Engineer: How does an antibody grip a surface made largely of glycine-rich loops, with exposed backbone lying among aromatic and charged side chains? That is the problem posed by this CPCC family cysteine-rich protein from Bacillales.

The target sequence is: MQREKCPCCGFPTLDERGGYDICELCNWEDDGQDDLYADEVWGGPNGDYSLTEARRNFNKHLIMYRDNINILSQTDKKLKPKRS

The starting antibody Fv is: VH: EVQLQESGPSLVKPSQTLSLTCSVTGDSVSSRQWSWIRKFPGNKLEYMGYINYSGGTGYHPSLKSRISITRDTSKNQYYLQLNSVTTEDTATYYCARTYGPYWGQGTSVTVSS VL: DIVLTQSPATLSVTPGDSVSLSCRASQSVNRALHWYQQKSHESPRLLIKYIDQSMSGIPSRFSGSGSGTDFTLSINSVETEDFGMYFCQQDYGNLFTFGGGTKLEIK

A model of the two together, with the target as the first chain:
């Protein structure tokens, strides 16, 4: 069964888009944001940051410290990145 | 699939404490934010408060002095306590996951002498 | 507090009519405006999230529109199963609020 890609991390971790599933890799709770609205802060389960900010935080962590993608899902579950 | 079910008394006397339980299946109480909502006679809905994934709470200002939302993660349940009830607290009470479509069926509570 | 004002309070229609339900916010709620349906003896059902994003399984006759402070739920060709209460809800502010509701009833 083919899974949908998480809009934050790009990995196929969701059963459907926009269903409030939590991505097991990056902890994004998918409220349906996509590229069209990525720069907007929607609020809701992902708090004060936009999808663009969430993507940057995920990519920066992987670039800076780890080649193991799962570290964010284990150490940062439900963490909200500091707002810039 | 996520399911929520409210339980508790249907009749409470004025000045007593209303205590309700929400039992959650298909999701973890410790992983999400959970809310209590009530519907008054006349179809007005009021967001009462929430408990988040770290156990922190937020409450409607008009209820702050007498509301408490708690959880027991080992039972996968969260709770509402509303102290010093009056007849104005008569309502249908819902538990819900704060974000998303998941609501309990609701439980009717009457506050009467 | 962000006040949501719904109008009209009651809509009496015949099945097959198309209707629009209004929700106006006292200040901007950005995209955090959602629509619920509640039928007698049921819990609220989320129809539309974030202004115009339909939930899975919601009939295509339901649609949402608007921006900022003025929002609309449209029902194209009302079915008998659609009668009941409709609420808008915002979760932009620190205190989540609901509109007063619109009752959709058979004429």
């Amino acid at each position: 069964m083919q899974r949908e890609k998480c809009p934050c991390c790009g990995f196929p971790t969701l059963d459907e888009r926009g269903g409030y599933d939590i991505c097991e890799l990056c902890n994004w709770e998918d409220d349906g944001q996509d590229d069209l609205y990525a720069d907007e802060v929607w609020g809701g389960p992902n708090g004060d940051y936009s999808l663009t900010e969430a993507r940057r935080n995920f990519n920066k962590h992987l670039i800076m410290y780890r080649d193991n993608i799962n570290i964010l899902s284990q150490t940062d579950k439900k963490l909200k990145p500091k707002r810039s | 699939e996520v399911q929520l079910q409210e339980s508790g008394p249907s009749l409470v006397k004025p000045s007593q404490t209303l205590s309700l339980t929400c039992s959650v299946t298909g999701d973890s109480v410790s992983s999400r934010q959970w809310s209590w909502i009530r519907k008054f006679p006349g179809n007005k809905l009021e967001y009462m408060g929430y408990i988040n994934y770290s156990g922190g709470t937020g409450y409607h200002p008009s209820l702050k002095s007498r509301i408490s939302i708690t959880r027991d993660t080992s039972k996968n349940q969260y709770y509402l306590q509303l102290n010093s009830v009056t007849t104005e607290d008569t309502a249908t009470y819902y538990c819900a996951r704060t974000y998303g479509p998941y609501w309990g069926q609701g439980t009717s509570v009457t506050v009467s002498s | 507090d962000i006040v949501l004002t719904q109008s009209p309070a009651t809509l009496s229609v015949t099945p097959g009519d198309s209707v629009s339900l209004s929700c106006r916010a006292s200040q901007s709620v950005n995209r955090a405006l959602h629509w619920y349906q509640q039928k007698s003896h049921e819990s609220p059902r989320l129809l539309i999230k974030y202004i115009d994003q339909s939930m899975s399984g919601i009939p295509s006759r339901f649609s949402g529109s608007g921006s900022g402070t003025d929002f609309t739920l449209s029902i194209n060709s009302v079915e008998t199963e659609d009668f009941g209460m409709y609420f808008c809800q915002q979760d932009y502010g620190n205190l989540f609020t609901f509109g007063g509701g619109t009752k959709l009833e058979i004429k």

Analyst: The structures are models, and every binding outcome is predicted from them, not measured. Numbering runs sequentially along each chain, without an antibody numbering scheme.

Engineer: The first step is heavy-chain p.Ser31Arg + p.Tyr99Asp. Ser31 grazes target Ile22, while Tyr99 rests against target Tyr20, Gly44 and Pro45. What's the verdict?

Analyst: Unfavorable: much weaker predicted binding. The variant has no reliable pose, so its contacts are unknown. Trading a ring for a carboxylate near target Glu29 could be costly, but Arg31 may contribute too.

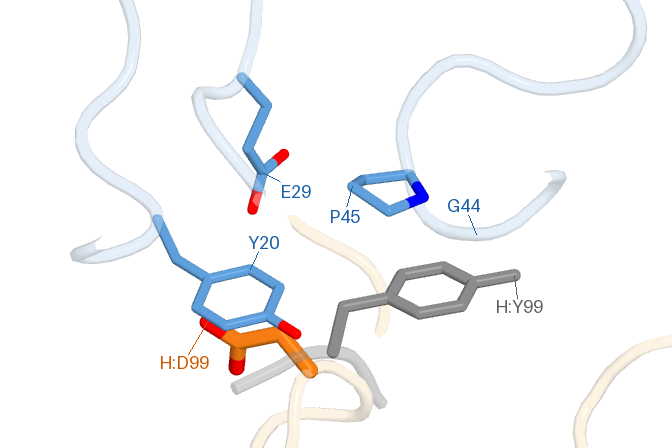
Heavy-chain p.Tyr99Asp, overlaid on the earlier pose near target Tyr20, Glu29, Gly44 and Pro45, with the old side chain gray, the new one orange and target residues blue. In every panel, a dashed line is a polar contact in that particular model; a bond that most other predictions lack is treated as absent in the text.

Engineer: Take heavy-chain p.Gln33Glu + light-chain p.Lys49Arg. Gln33 has no lasting contact; Lys49, a framework residue, lies against target Tyr20 and hydrogen-bonds to the Gly18 and Asp31 backbone. Is this likely to hurt?

Analyst: No, it should help, and it becomes the baseline. Glu33 forms a salt bridge with target Arg83, while Arg49 hydrogen-bonds to target Tyr20 and the Gly18 backbone. The pose shifts, and heavy-chain Arg32 switches its salt bridge from target Glu29 to Asp21. The added charge pair and arginine's broader hydrogen-bonding head could both contribute.

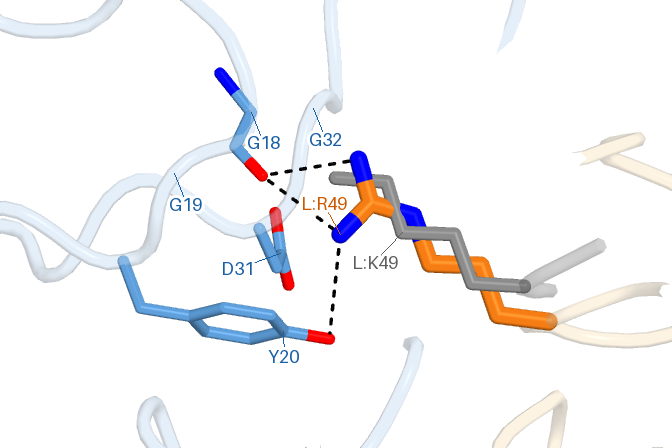
Light-chain p.Lys49Arg beside target Gly18, Tyr20 and Asp31.

Engineer: Heavy-chain p.Pro101Met replaces a CDR-H3 proline with no stable target contact. Does the variant lose affinity?

Analyst: No, it gains predicted affinity, and Met101 joins the baseline. It lies against target Gly19 and Tyr20, and heavy-chain Arg32 picks up a hydrogen bond to the Gly19 backbone. A long, flexible, nonpolar side chain probably covers surface that proline cannot reach.

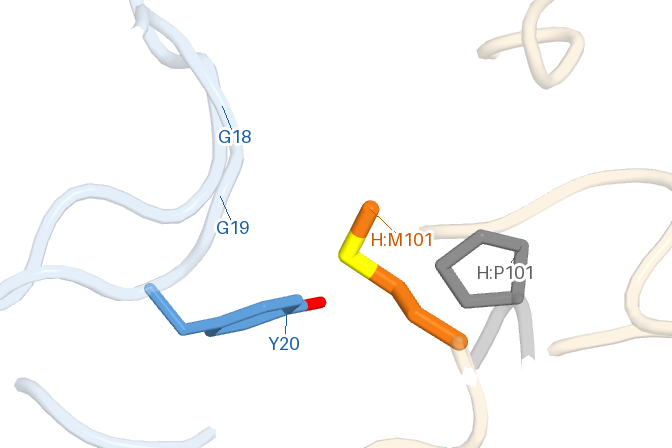
Heavy-chain p.Pro101Met beside target Gly18, Gly19 and Tyr20.

Engineer: Consider heavy-chain p.Arg97Ile + light-chain p.Asp91Glu. Arg97 hydrogen-bonds to the backbone of target Gly19, and Asp91 brushes target Gly44. Should they go into affinity maturation?

Analyst: No; they seem to undermine binding in the model. Ile97 loses touch with the target, and Glu91 only skims target Gly43, Gly44 and Pro45. Isoleucine's side chain cannot donate a hydrogen bond, which plausibly accounts for part of the loss.

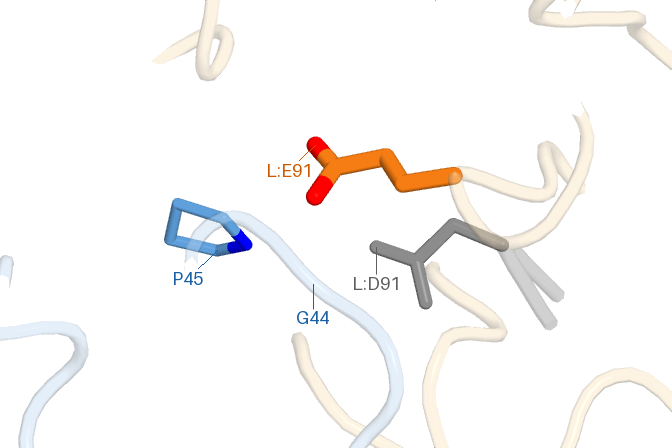
Light-chain p.Asp91Glu beside target Gly44 and Pro45.

Engineer: Does heavy-chain p.Tyr99Ser + light-chain p.Tyr50Trp compromise binding? Tyr99 covers target Tyr20 and Pro45; Tyr50 hydrogen-bonds to target Tyr20 and leans on Asp31 and Trp42.

Analyst: Yes, predicted binding falls below the baseline. Trp50 touches more of the target, but Ser99 gives up target Pro45, and both heavy-chain Met101 and light-chain Arg49 lose contacts with target Tyr20. Extra bulk in one place apparently fails to offset a disturbed fit around that ring.

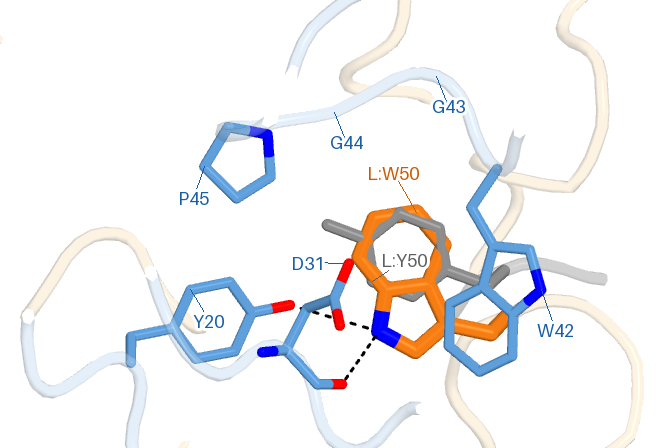
Light-chain p.Tyr50Trp beside target Tyr20, Asp31, Trp42 and Pro45.

Engineer: In heavy-chain p.Met101Glu + light-chain p.Arg49Lys, both original residues engage target Tyr20, with Met101 also on Gly19 and Arg49 on Gly18. What's the verdict?

Analyst: Unfavorable: predicted binding is far weaker. The pose moves, Glu101 merely grazes target Gly18, and Lys49 bonds only to the backbone of target Asp31. Both positions let go of Tyr20, and a carboxylate is probably a poor substitute for methionine's nonpolar cover.

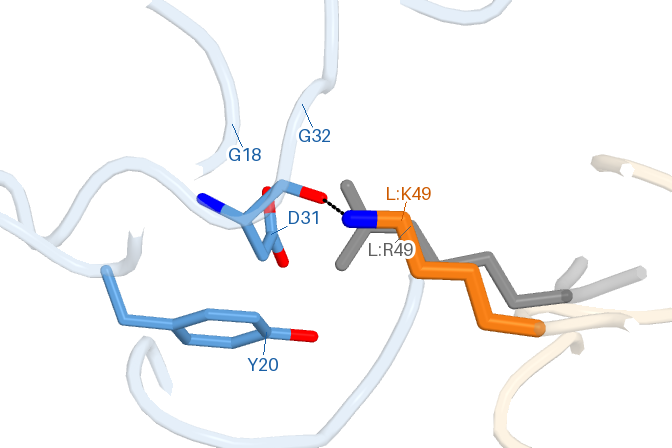
Light-chain p.Arg49Lys, from the variant with heavy-chain p.Met101Glu, beside target Gly18, Tyr20 and Asp31.

Engineer: Now pair heavy-chain p.Ser54Asp with light-chain p.Arg49Lys. Ser54 just brushes target Leu79, and Arg49 holds target Gly18 and Tyr20. Is that likely to hurt?

Analyst: Yes, it likely hurts badly. Asp54 meets target Lys82. Lys49 bonds to the target backbone at Gly18 and Asp31 and lies against Tyr20, but without arginine's hydrogen bond there. Two large losses sharing this reversion suggest that arginine matters, though neither isolates it.

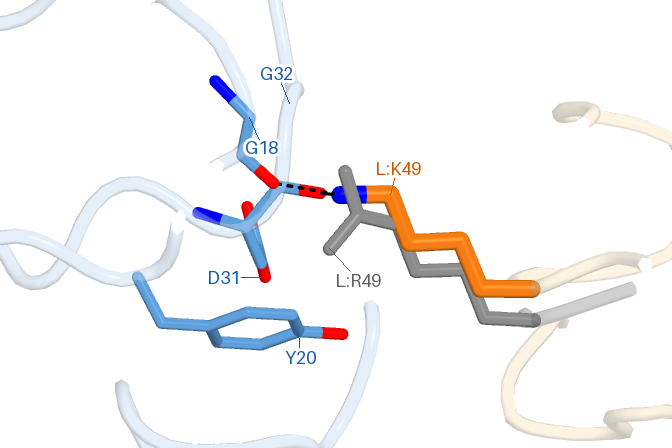
Light-chain p.Arg49Lys, from the variant with heavy-chain p.Ser54Asp, beside target Gly18, Tyr20 and Asp31.

Engineer: Heavy-chain p.Gly56Asp + light-chain p.Tyr92Asn changes two residues without persistent target contacts. Is affinity lost?

Analyst: No, predicted affinity rises, and both mutations enter the baseline. Asp56 still has no lasting contact, Asn92 skims target Gly43 and Gly44, and light-chain Tyr50 gains a hydrogen bond to target Asp31. The effect may be indirect; these contacts don't really explain it.

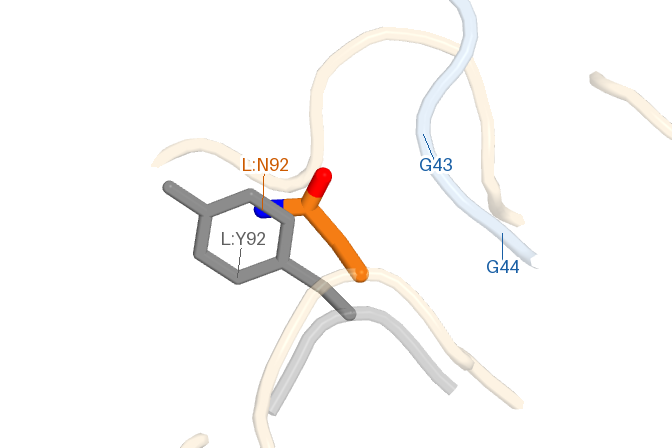
Light-chain p.Tyr92Asn beside target Gly43 and Gly44.

Engineer: Should heavy-chain p.Tyr99His go into maturation? The tyrosine sits against target Tyr20 and Pro45.

Analyst: Optional; predicted binding seems unaffected, so the baseline stands. His99 keeps both contacts and adds a hydrogen bond to target Glu29. A smaller aromatic ring appears sufficient, and the extra bond brings no evident gain.

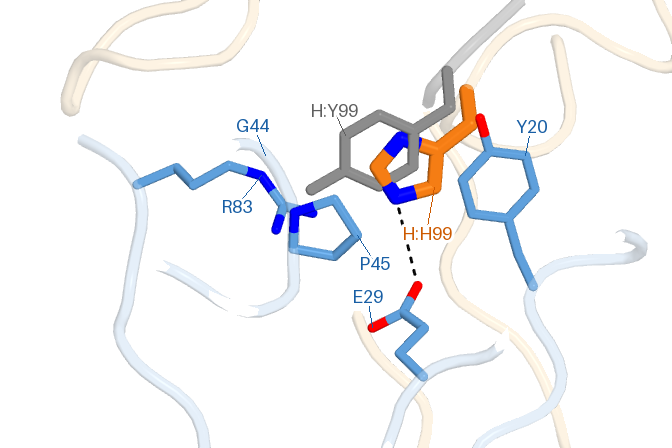
Heavy-chain p.Tyr99His beside target Tyr20, Glu29 and Pro45.

Engineer: Does heavy-chain p.Tyr50Asn + p.Tyr99Trp compromise binding? This Tyr50 leans on target Arg83, and Tyr99 on target Tyr20 and Pro45.

Analyst: No, it is predicted to match the baseline, which stays. Asn50 hardly reaches Arg83, while Trp99 covers target Tyr20, Gly44 and Pro45 and hydrogen-bonds to Glu29. Either both mutations are tolerated or their effects cancel.

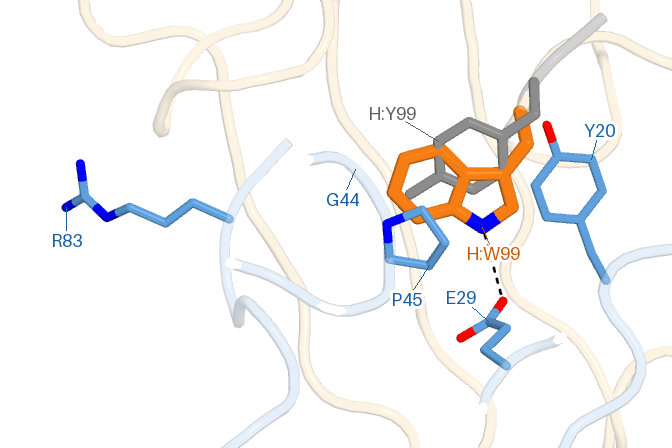
Heavy-chain p.Tyr99Trp beside target Tyr20, Glu29, Gly44 and Pro45.

Engineer: What's the verdict on light-chain p.Asn94Leu? The asparagine only grazes target Ser84.

Analyst: Indifferent: no real change in predicted binding, so Asn94 stays. Leu94 finds no steady partner, and a hydrophobic side chain presumably offers little with nothing to bury against.

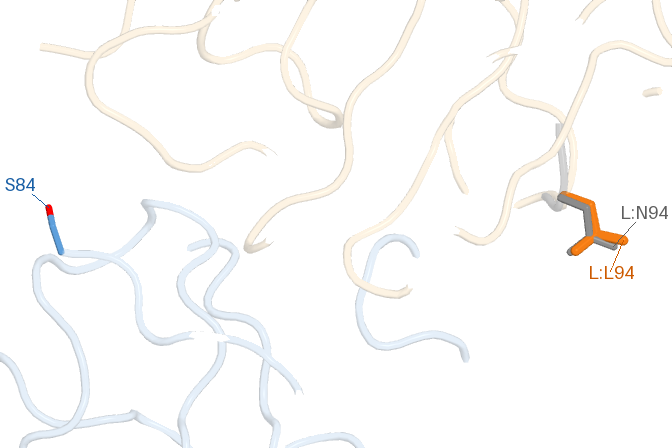
Light-chain p.Asn94Leu near target Ser84.

Engineer: Is heavy-chain p.Glu33Asp + p.Tyr99Ile likely to hurt? Glu33 pairs with target Arg83, and Tyr99 covers target Tyr20 and Pro45.

Analyst: Yes, it likely hurts. The pose shifts, Asp33 loses the salt bridge and sits near the like charge of target Glu29, and Ile99 disengages. Aspartate may be too short, and branched isoleucine may be a poor stand-in for a flat ring.

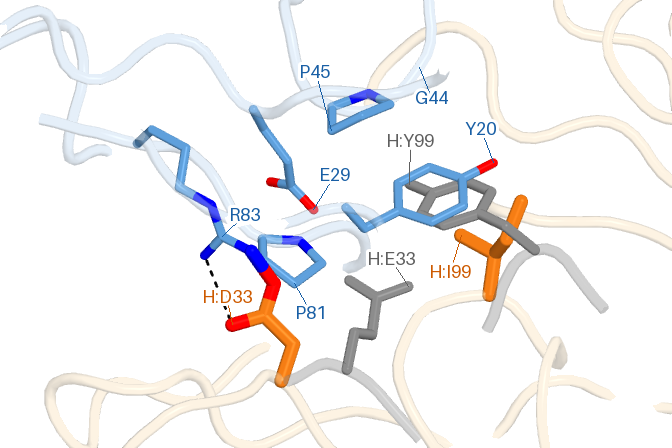
Heavy-chain p.Glu33Asp + p.Tyr99Ile near target Tyr20, Glu29, Pro45 and Arg83.

Engineer: Heavy-chain p.Tyr50Asp replaces the ring that lies against target Arg83. Does that lose affinity?

Analyst: No, predicted affinity is preserved, and the baseline is unchanged. Asp50 forms a salt bridge with Arg83. Charge pairing may simply replace the lost packing, especially as heavy-chain Glu33 already supplies a countercharge.

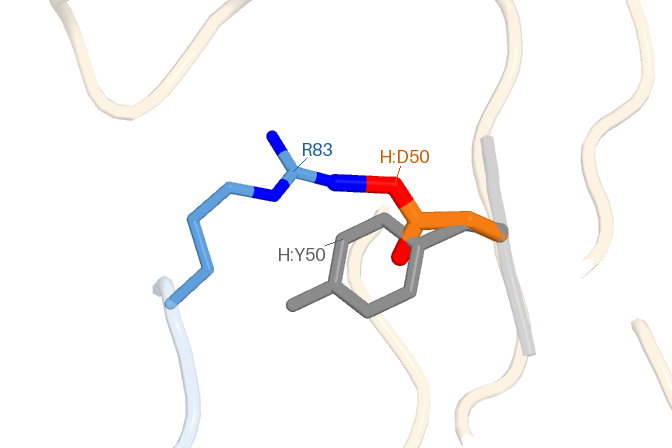
Heavy-chain p.Tyr50Asp beside target Arg83.

Engineer: Should heavy-chain p.Tyr50Glu + p.Tyr53Trp go into maturation? Tyr50 contacts target Arg83, and Tyr53 target Ile22.

Analyst: Optional; modelled binding seems unaffected, and neither is kept. Glu50 scarcely touches Arg83, while Trp53 retains Ile22 and reaches target Lys78 and Lys80. With asparagine, aspartate and glutamate all accommodated, heavy-chain position 50 looks permissive.

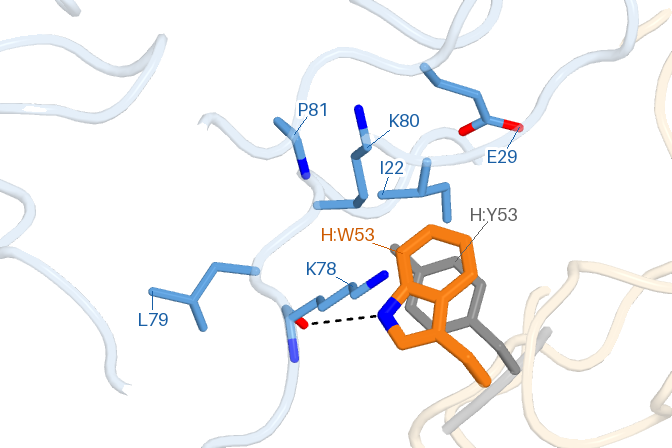
Heavy-chain p.Tyr53Trp beside target Ile22, Lys78 and Lys80.

Engineer: Does heavy-chain p.Arg32Lys + p.Tyr99Phe compromise binding? Arg32 pairs with target Asp21 and bonds to the Gly19 and Tyr20 backbone; Tyr99 rests on target Tyr20 and Pro45.

Analyst: No, the prediction matches the baseline, which stands. Lys32 keeps the salt bridge without the backbone bonds, and Phe99 keeps both packing contacts. Charge and ring seem to matter more than those bonds or the hydroxyl.

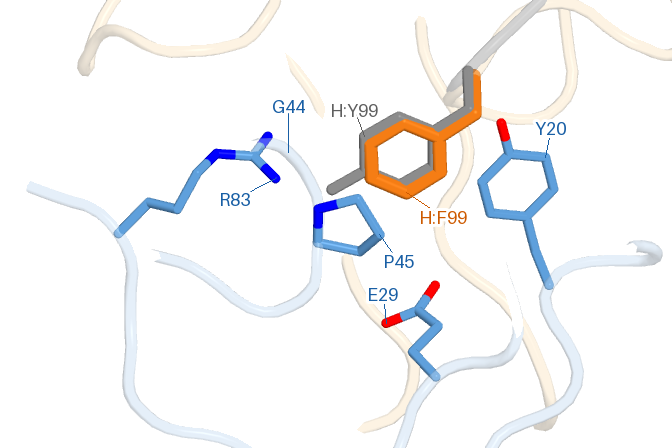
Heavy-chain p.Tyr99Phe beside target Tyr20 and Pro45.

Engineer: What's the verdict on heavy-chain p.Tyr53Arg + light-chain p.Ala32Leu? Tyr53 touches target Ile22. Ala32 sits against target Gly43 and shares a backbone-to-backbone hydrogen bond with Trp42.

Analyst: Unfavorable: much weaker predicted binding. Arg53 keeps Ile22 but approaches the positive charge of target Lys78. Leu32 presses on target Trp42 and Gly43, the pose shifts, and light-chain Arg31 and Leu32 both lack the earlier backbone bonds to Trp42. Repulsion and crowding are both plausible causes.

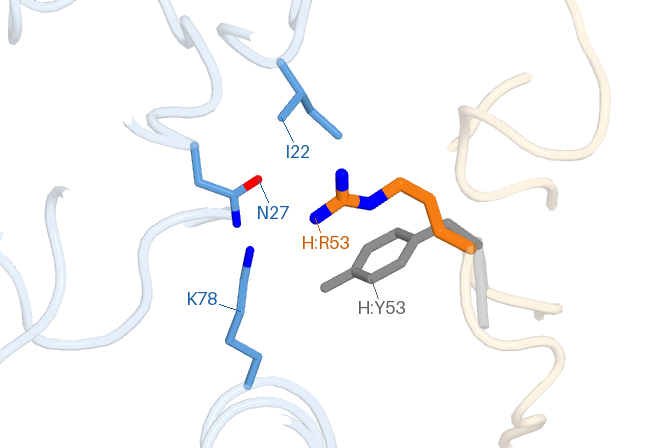
Heavy-chain p.Tyr53Arg near target Ile22 and Lys78, with the old binder overlaid on the new pose.

Engineer: Is heavy-chain p.Tyr99Pro + light-chain p.Gln53Leu likely to hurt? Tyr99 covers target Tyr20 and Pro45, and Gln53 lies against target Trp42.

Analyst: Yes, a large loss is predicted. Leu53 still meets Trp42, but Pro99 retains only Tyr20. Heavy-chain Arg97 loses its bond to target Gly19, and light-chain Arg49 its bond to target Tyr20. Proline may distort CDR-H3 besides removing the aromatic ring, though leucine could share the blame.

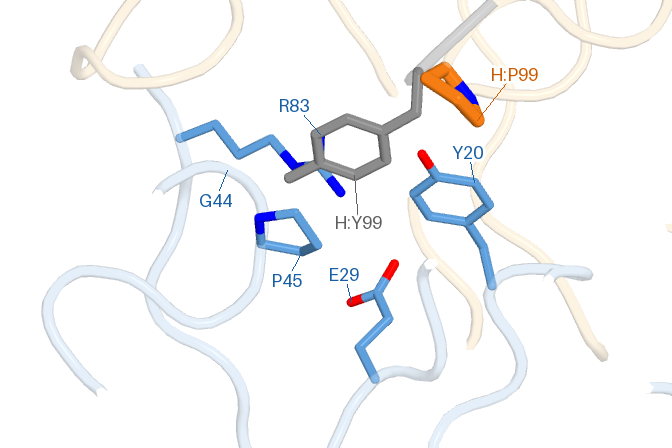
Heavy-chain p.Tyr99Pro beside target Tyr20 and Pro45.

Engineer: Does light-chain p.Ala32Gly + p.Phe96Ile lose affinity? Ala32 engages target Trp42 and Gly43, and Phe96 rests on target Arg83.

Analyst: Yes, predicted affinity drops. Gly32 keeps its backbone bond to Trp42 but loses the Gly43 packing, and neighboring light-chain Arg31 loses its own backbone bond to Trp42. Ile96 hardly reaches Arg83. Both smaller residues probably loosen the fit.

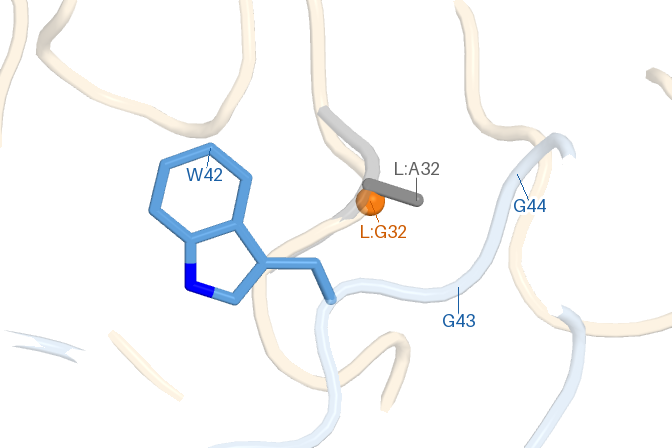
Light-chain p.Ala32Gly beside target Trp42, Gly43 and Gly44.

Engineer: Which design comes out best overall?

Analyst: The baseline carrying heavy-chain p.Gln33Glu + p.Gly56Asp + p.Pro101Met and light-chain p.Lys49Arg + p.Tyr92Asn. Its modelled interface is confident, and its predicted binding is far better than the start's.

Its sequence is: VH: EVQLQESGPSLVKPSQTLSLTCSVTGDSVSSREWSWIRKFPGNKLEYMGYINYSGDTGYHPSLKSRISITRDTSKNQYYLQLNSVTTEDTATYYCARTYGMYWGQGTSVTVSS VL: DIVLTQSPATLSVTPGDSVSLSCRASQSVNRALHWYQQKSHESPRLLIRYIDQSMSGIPSRFSGSGSGTDFTLSINSVETEDFGMYFCQQDNGNLFTFGGGTKLEIK

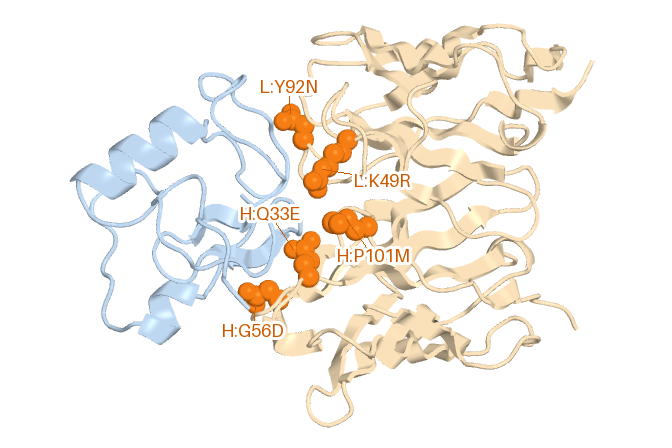
The final complex, with the target pale blue, the binder pale orange and side chains that differ from the start as orange spheres.

Engineer: So what does this target want from a binder?

Analyst: The predictions favor surrounding target Gly18 through Tyr20 with hydrogen-bonding arginines at light-chain 49 and heavy-chain 97, methionine at heavy-chain 101, and an aromatic ring at heavy-chain 99 that also covers target Pro45. Methionine is the only gain traced to a single mutation; most other preferences are inferred from pairs.

For charge pairing, they favor a positive residue at heavy-chain 32 for target Asp21 and glutamate at heavy-chain 33 for target Arg83, with light-chain Phe96 alongside. Around target Trp42, they favor light-chain Tyr50 and an alanine at light-chain 32 that allows close backbone pairing. Heavy-chain 53 suits an aromatic against target Ile22, while heavy-chain 50 and light-chain 94 appear forgiving.

The models argue against non-aromatic residues at heavy-chain 99, a carboxylate at heavy-chain 101, lysine at light-chain 49, resizing light-chain 32, and like charges near target Glu29 or Lys78. Extra contacts alone are no sure route to stronger predicted binding.